# Side-chain substitutions in a minibinder against a DUF4296 protein

The target was a DUF4296 domain-containing protein from Thermoflavifilum.

Target sequence: MHWIYAVACLIMIAGCKHHERVPKSYIQPEEMKNILLDMQAAQAYVDNMPYDSLHPRQEKLKYYYQQILELYHLNHQQFMRSYEYYVMHPVIMKMVYDSLLADVKRRQVIVDSLLIKKRFQHPIEK

Starting binder sequence: QDDDDDDDDEEQVRKSYQQVKRTTEENIEAAEEAIAKDDDDDEDAAALILKKSPNIARIYSTLMA

The predicted pose of the binder on its target:
Amino acid sequence: MHWIYAVACLIMIAGCKHHERVPKSYIQPEEMKNILLDMQAAQAYVDNMPYDSLHPRQEKLKYYYQQILELYHLNHQQFMRSYEYYVMHPVIMKMVYDSLLADVKRRQVIVDSLLIKKRFQHPIEK
Amino acid sequence: QDDDDDDDDEEQVRKSYQQVKRTTEENIEAAEEAIAKDDDDDEDAAALILKKSPNIARIYSTLMA
Repeated sequence: MHWIYAVACLIMIAGCKHHERVPKSYIQPEEMKNILLDMQAAQAYVDNMPYDSLHPRQEKLKYYYQQILELYHLNHQQFMRSYEYYVMHPVIMKMVYDSLLADVKRRQVIVDSLLIKKRFQHPIEK
Repeated sequence: QDDDDDDDDEEQVRKSYQQVKRTTEENIEAAEEAIAKDDDDDEDAAALILKKSPNIARIYSTLMA
């Protein structure tokens, strides 16, 4: 459940890989990547929940977005202001998504490994 | 009991990361198209491509507005 915190702690990247600069009043590329990853993960997690007519998916997702912003000490206006900057600079945006894809692939390998270990721990159900 | 529930929860997480991967690949394609429009000095078209792509910011804006 706390992958949001763990993701924030995993990446200590030196800035030499990013040649374009984002003005410091905006969310910086490494933090923007982590925020977008967390938000995409929250959306996907809600989308893949079993149907539950008593607990609307949209209210859960709105709550998760609020928690993500709080984790990064941001409000809605700060995030949207930075997002608008990134859409006007598509080279920078692509660099963020490329780095995000690499992170997702690493997470996917970890999750697959956990499923394999769980199957071996419980080999017989019948 | 608990064993069956655990398998379903971890599979949901696995499916979630597969979805994030697909969405990110689509966003990368949108960014590449936007780069091409920006190179042609059509900045408004480039920004429109990224705003309308199936990405988290579009859904976020709808819910958080």

Every structure and effect on binding described here was computed, not measured, and is best read as a plausible estimate.

## Trial 1: E to K at position 10, V to L at 13, I to Q at 59

In the starting binder, the first parent, E10 touched target L115, V13 met target Y45 and V111, and I59 lay against target Q43. Predicted binding was essentially unchanged, and the parent was kept. Binder K10 approached the like charge of target K118 and L13 lost target Y45, while Q59 added target L61 and Y65. Gains and losses may have cancelled.

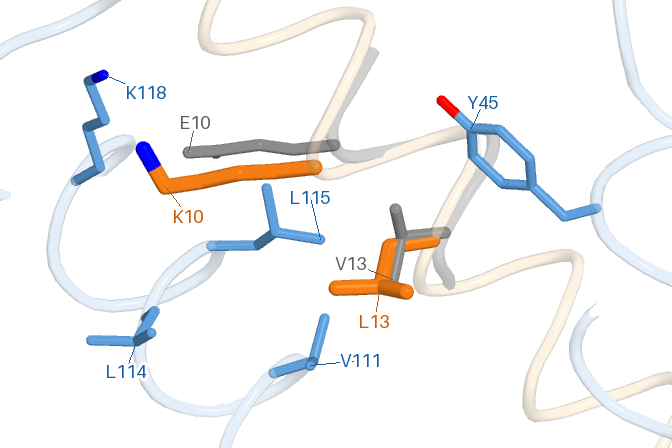
E to K at position 10 and V to L at 13, with old side chains gray, new ones orange, and target Y45, V111, L115 and K118 blue. The close-ups each come from a single predicted structure, whose polar contacts are dashed; the description keeps to bonds found in a majority of the models.

## Trial 2: Q to R at position 18, Q to S at 19, A to V at 34

Binder Q18 grazed target Q108, Q19 hydrogen-bonded to target D47 and N48, and A34 touched target P90. Predicted affinity decreased sharply, so the parent stayed. No reliable pose emerged. Serine may have been too short for those bonds, or valine too bulky beside the proline.

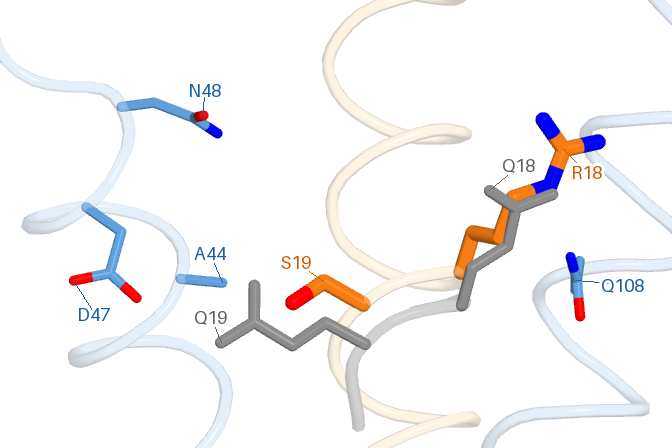
Q to S at position 19 and Q to R at 18, with target A44, D47, N48 and Q108.

## Trial 3: V to I at position 20, T to N at 23, N to S at 27

Binder V20 sat against target Q40, A41 and V104, T23 brushed target Q40, and N27 touched target Y97. Predicted binding held steady, and the substitutions were not retained. Each new side chain kept the same partners, suggesting room for modest changes.

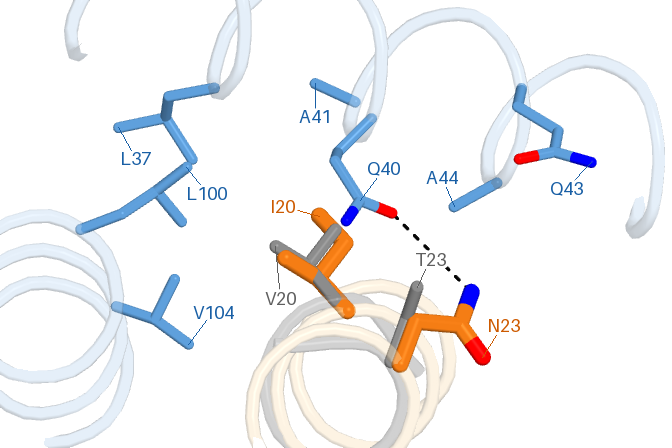
V to I at position 20 and T to N at 23, with target Q40, A41 and V104.

## Trial 4: K to L at position 15, A to M at 31, E to W at 43

Binder A31 touched target K94, while K15 and the loop residue E43 skimmed target N48 and M88, respectively. The set was predicted to destabilize the complex and was dropped. Binder M31 added target M93 and Y97, but L15 and W43 found no steady partner, and the salt bridge from binder K51 to target E84 disappeared. The longer methionine may have displaced nearby contacts.

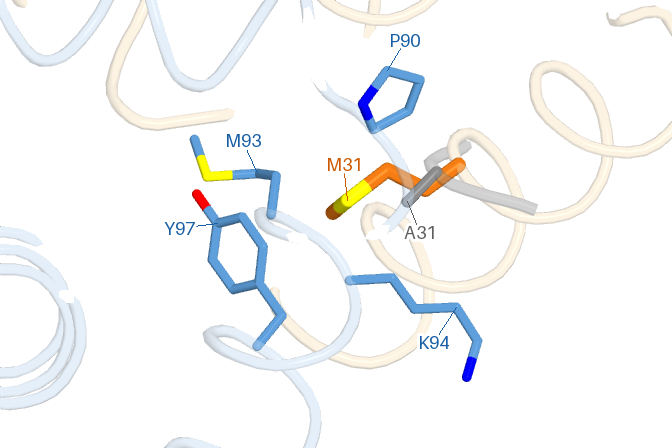
A to M at position 31, with target P90, M93, K94 and Y97.

## Trial 5: D to E at position 3, I to A at 35, D to L at 38

Binder D3 had no steady partner, I35 covered target P90, V91 and K94, and D38 touched the same proline. Predicted affinity stayed level, leaving the parent in place. Binder A35 and L38 reached only the proline, and a new salt bridge from binder E32 to target K94 perhaps offset the lost packing.

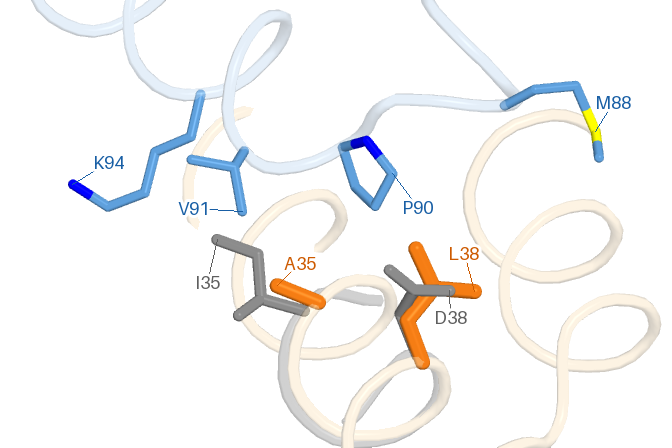
I to A at position 35 and D to L at 38, with target P90, V91 and K94.

## Trial 6: N to E at position 27, A to G at 31, I to V at 35

On successive turns of the binder's first helix, N27 met target Y97, A31 met target K94, and I35 covered target P90, V91 and K94. Predicted binding was far weaker, and the variant was discarded. It could not be placed with confidence. Glycine may have loosened the helix, although the added charge or shorter valine could also have mattered.

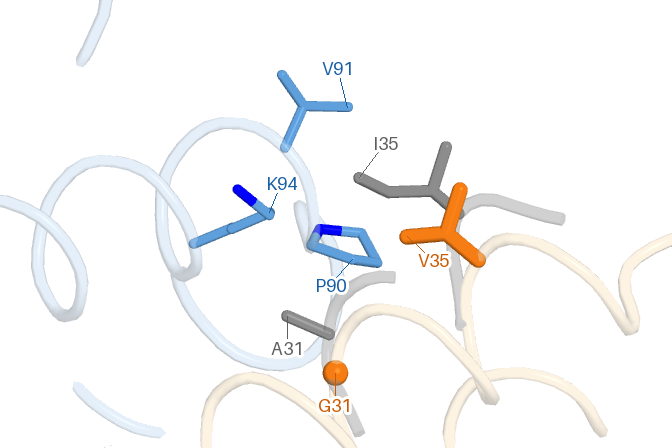
I to V at position 35 and A to G at 31, with target P90, V91 and K94.

## Trial 7: A to G at position 34, L to E at 63

Binder A34 rested on target P90, and L63, in the third helix, on target Q58, L61 and Y65. Predicted binding was reduced, so neither substitution was kept. Binder E63 formed a salt bridge with target K62 and touched target H76, while G34 hardly reached the proline. The new ion pair probably did not repay the lost nonpolar contacts.

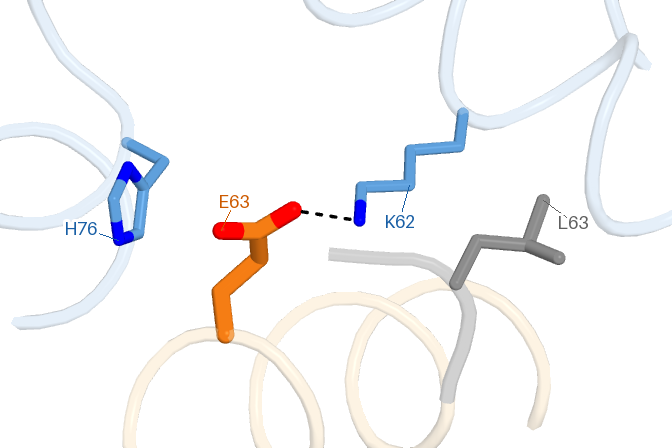
L to E at position 63, with target K62 and H76 and the old binder laid onto the new pose.

## Trial 8: D to L at position 3, Y to K at 17, E to W at 43

Binder Y17 lay against target R107 and V111, whereas D3 and E43 made little or no contact. A large decrease in predicted affinity followed, and the parent stood. With no dependable pose, the cause was uncertain, but lysine would have replaced an aromatic surface with a positive charge near the target's arginine.

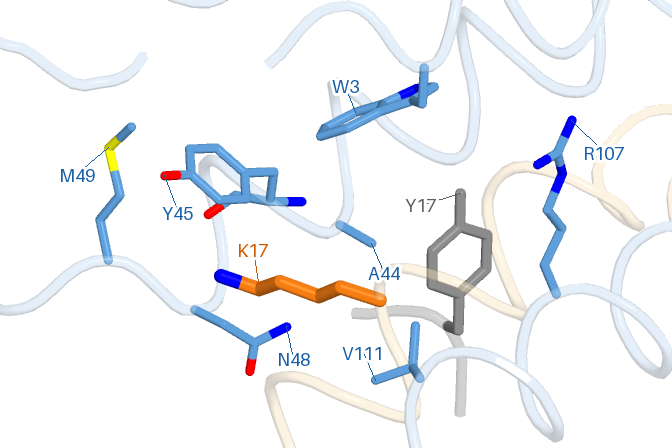
Y to K at position 17, with target Y45, R107 and V111 and the variant laid onto the parent's pose.

## Trial 9: D to G at position 41, I to L at 49

Neither binder D41, in a loop, nor I49, in the second helix, touched the target steadily. Predicted binding was improved, and this variant became the parent. Binder L49 reached target V87 and the pose shifted, adding a salt bridge from binder R14 to target D112 while drawing binder L50 off target P90 and M93. Leucine's shape, a more flexible loop or both may have allowed a better fit.

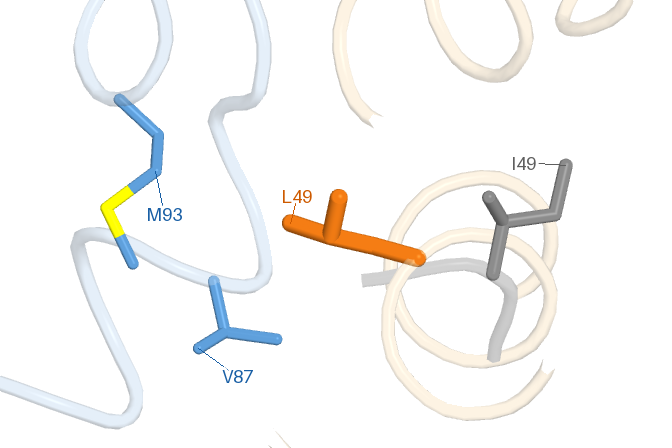
I to L at position 49, with target V87 and M93.

## Trial 10: D to I at position 3, E to Q at 10

Binder D3 grazed target H122, and E10 touched target L115 and paired with target K118. There was no appreciable change in predicted binding, and the parent remained. Binder I3 made no steady contact, and Q10 kept only the leucine, suggesting that the salt bridge contributed little.

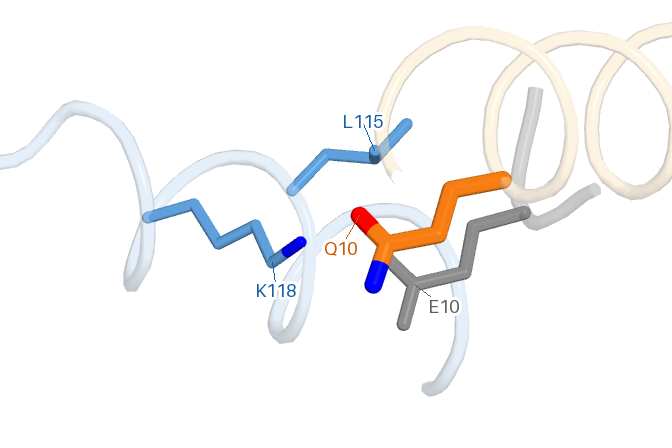
E to Q at position 10, with target L115 and K118.

## Trial 11: Q to D at position 1, S to A at 16, D to N at 42

Binder Q1 lacked a steady partner, S16 brushed target A44, Y45 and N48, and D42 skimmed target M88. Predicted affinity was about the same, so nothing was carried forward. Binder N42 settled against the methionine, while A16 stayed marginal. These positions seemed peripheral.

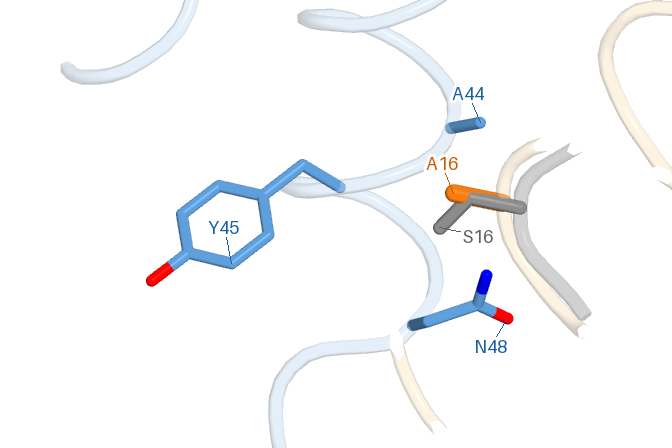
S to A at position 16, with target A44, Y45 and N48.

## Trial 12: D to G at position 3, E to K at 32

Binder D3 lightly touched target H122, and E32 formed a salt bridge with target K94. Predicted binding was effectively unchanged, as was the parent. Binder K32 still lay against the target lysine, and binder Y60 gained a hydrogen bond to target E84. Contact at position 32 may have mattered more than charge.

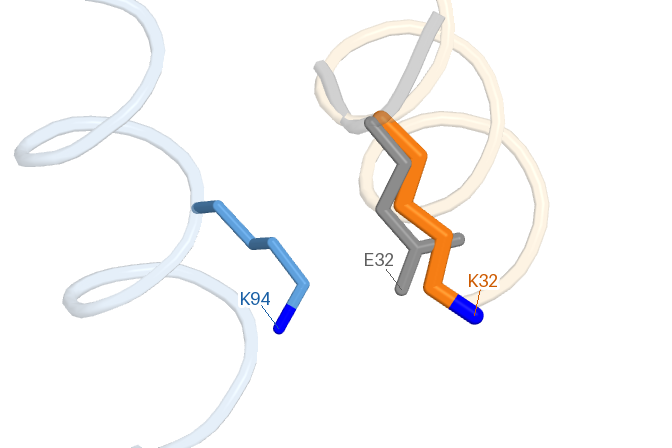
E to K at position 32, with target K94.

## Trial 13: V to I at position 20, N to Q at 55, A to S at 65

Binder V20 met target Q40, A41 and V104, N55 touched target Q40 and hydrogen-bonded to target Q43, and the A65 backbone bonded to target K62. Predicted affinity increased, and all three substitutions entered the parent.

Binder I20 and S65 kept the old partners, whereas Q55 hydrogen-bonded to target Q40, Y97 and the backbone of L36. Glutamine's extra reach was the likeliest explanation, although it was never tested alone.

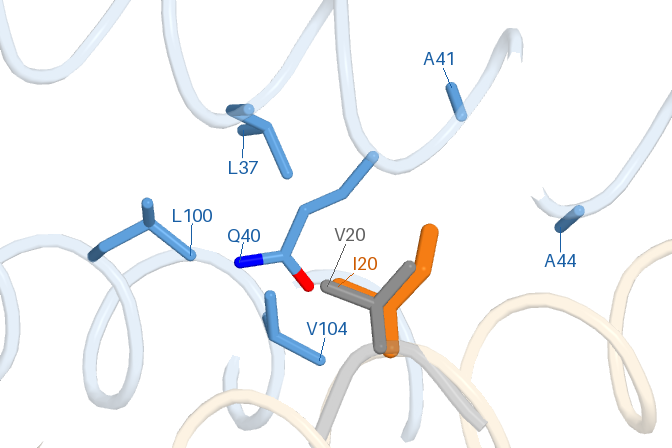
V to I at position 20, with target Q40, A41 and V104.

## Trial 14: E to W at position 10, L to W at 50, R to H at 58

Binder E10 touched target L115 and L50 grazed target V87. Binder R58 lay along target Q43 and L61, with a salt bridge to target D47 and a hydrogen bond to target Q58. Predicted binding was weaker, and the parent was retained. Both tryptophans added nonpolar contact, but binder H58 traded arginine's polar links for a hydrogen bond to target Q43. Shorter and mostly neutral, histidine was probably a poor replacement.

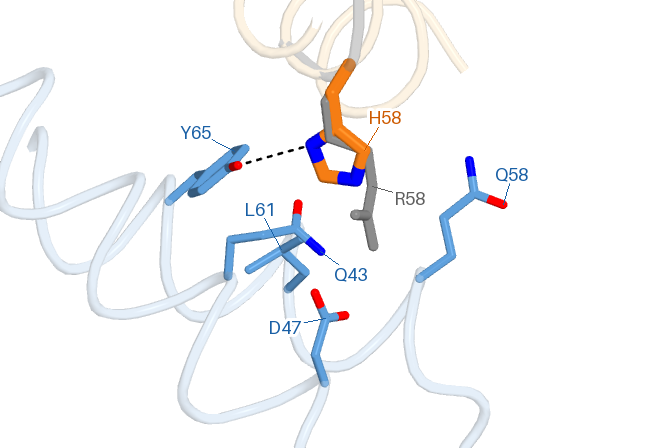
R to H at position 58, with target Q43, D47, Q58 and L61.

## Trial 15: D to S at position 8, Y to L at 17, L to M at 63

Binder D8 had no steady contact, Y17 met target R107 and V111, and L63 sat among target Y65, H76, F79 and M80. The substitutions were predicted to stabilize the complex and were carried forward. Binder S8 stayed unengaged, L17 added target Q108, and M63 kept its neighbors while its backbone hydrogen-bonded to target H76. Flexible methionine may have suited this aromatic pocket, though the credit could not be divided.

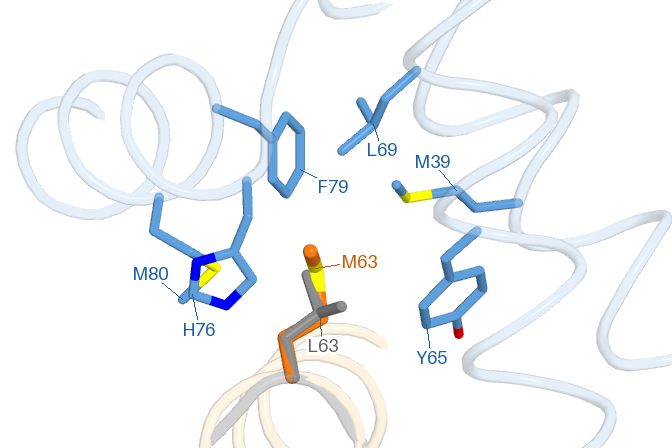
L to M at position 63, with target Y65, H76, F79 and M80.

## Trial 16: E to Y at position 25, N to S at 27, Q to L at 55

Binder E25 touched target L101, N27 touched target Y97, and Q55 hydrogen-bonded to target L36, Q40 and Y97. Predicted affinity decreased, and the variant was set aside. Binder Y25 gained a hydrogen bond to target K105 and S27 kept its partner, but L55 only rested against target Q40 and Y97. Losing glutamine's polar network probably outweighed the gains.

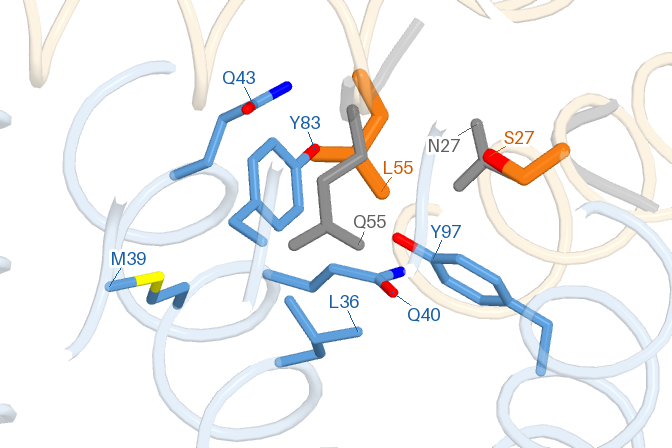
Q to L at position 55 and N to S at 27, with target L36, Q40 and Y97.

## Trial 17: L to Y at position 17, N to S at 27, M to L at 63

Binder L17 contacted target R107, Q108 and V111, N27 met target Y97, and M63 filled the aromatic pocket. Predicted binding was greatly reduced, so the parent stayed. The new residues kept those partners, and binder Y17 even hydrogen-bonded to target R107, so their contacts did not explain the drop. Since two substitutions reversed trial 15, and serine at position 27 had been tolerated in trial 3, binder L17, M63 or both probably mattered.

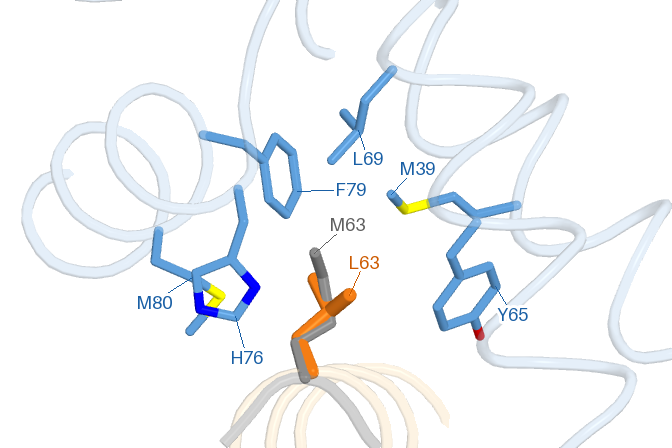
M to L at position 63, with target Y65, H76, F79 and M80.

## Trial 18: I to Q at position 20, T to L at 24, I to F at 59

Binder I20 touched target Q40 and A41, and T24 hydrogen-bonded to target Q40 beside target Y97, L100 and L101. Binder I59 lay among target M39, Y65, F79 and Y83. Predicted binding weakened, and the substitutions were not adopted. Binder Q20 and L24 reached target V104 and F59 added target M80, but threonine's hydrogen bond vanished. That loss, crowding or burial of polar glutamine could have been responsible.

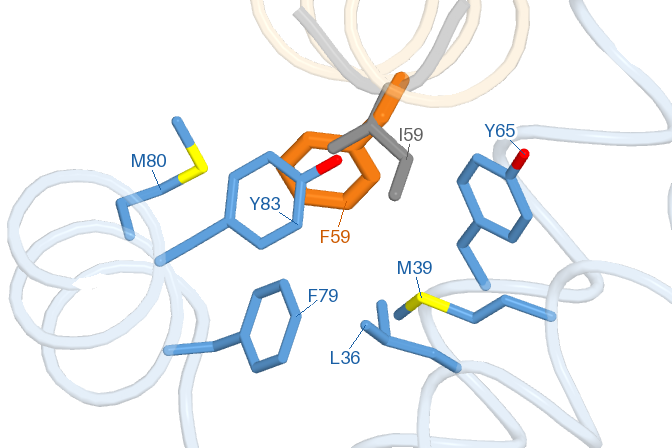
I to F at position 59, with target M39, Y65, F79, M80 and Y83.

## The final design and what the target favors

The best design came from trial 15 and included the substitutions of trials 9 and 13. Its interface was modelled with confidence, and its predicted binding was far stronger than that of the starting binder.

Final binder sequence: QDDDDDDSDEEQVRKSLQQIKRTTEENIEAAEEAIAKDDDGDEDAAALLLKKSPQIARIYSTMMS

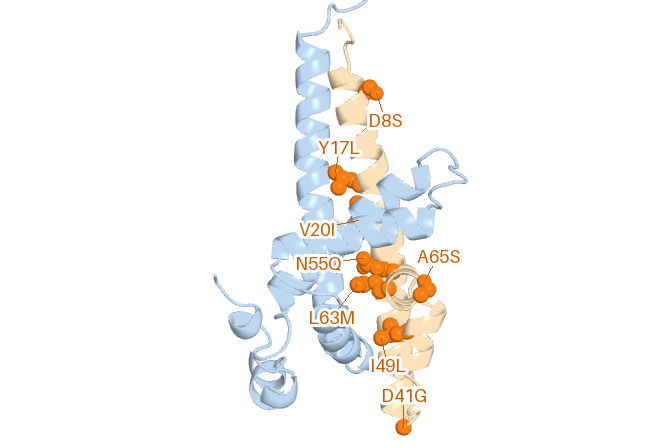
The final complex, with the target pale blue, the binder pale orange and side chains that differ from the start as orange spheres.

Along the binder's first helix, the predictions favored moderately sized, largely nonpolar side chains: L17 by target V111, I20 by target A41, I28 by target Y97 and L101, and alanines at 31 and 34 by target K94 and P90. Binder T24 supplied a hydrogen bond to target Q40. In the second helix, L49 covered target V87 and P90.

In the third helix, they favored long polar residues alongside hydrophobic ones. Binder Q55 bonded to target L36, Q40 and Y97, and R58 paired with target D47, while binder I56, I59 and M63 occupied the surface around target Y65, F79 and Y83.

The predictions were largely indifferent to charge at binder positions 10 and 32. They disfavored variants that put glycine in the first helix, placed lysine at 17 or glutamate at 63, enlarged the alanines at 31 or 34, or replaced the hydrogen-bonding residues at 19, 24, 55 or 58. Because substitutions always came in groups, each of these preferences remained an inference.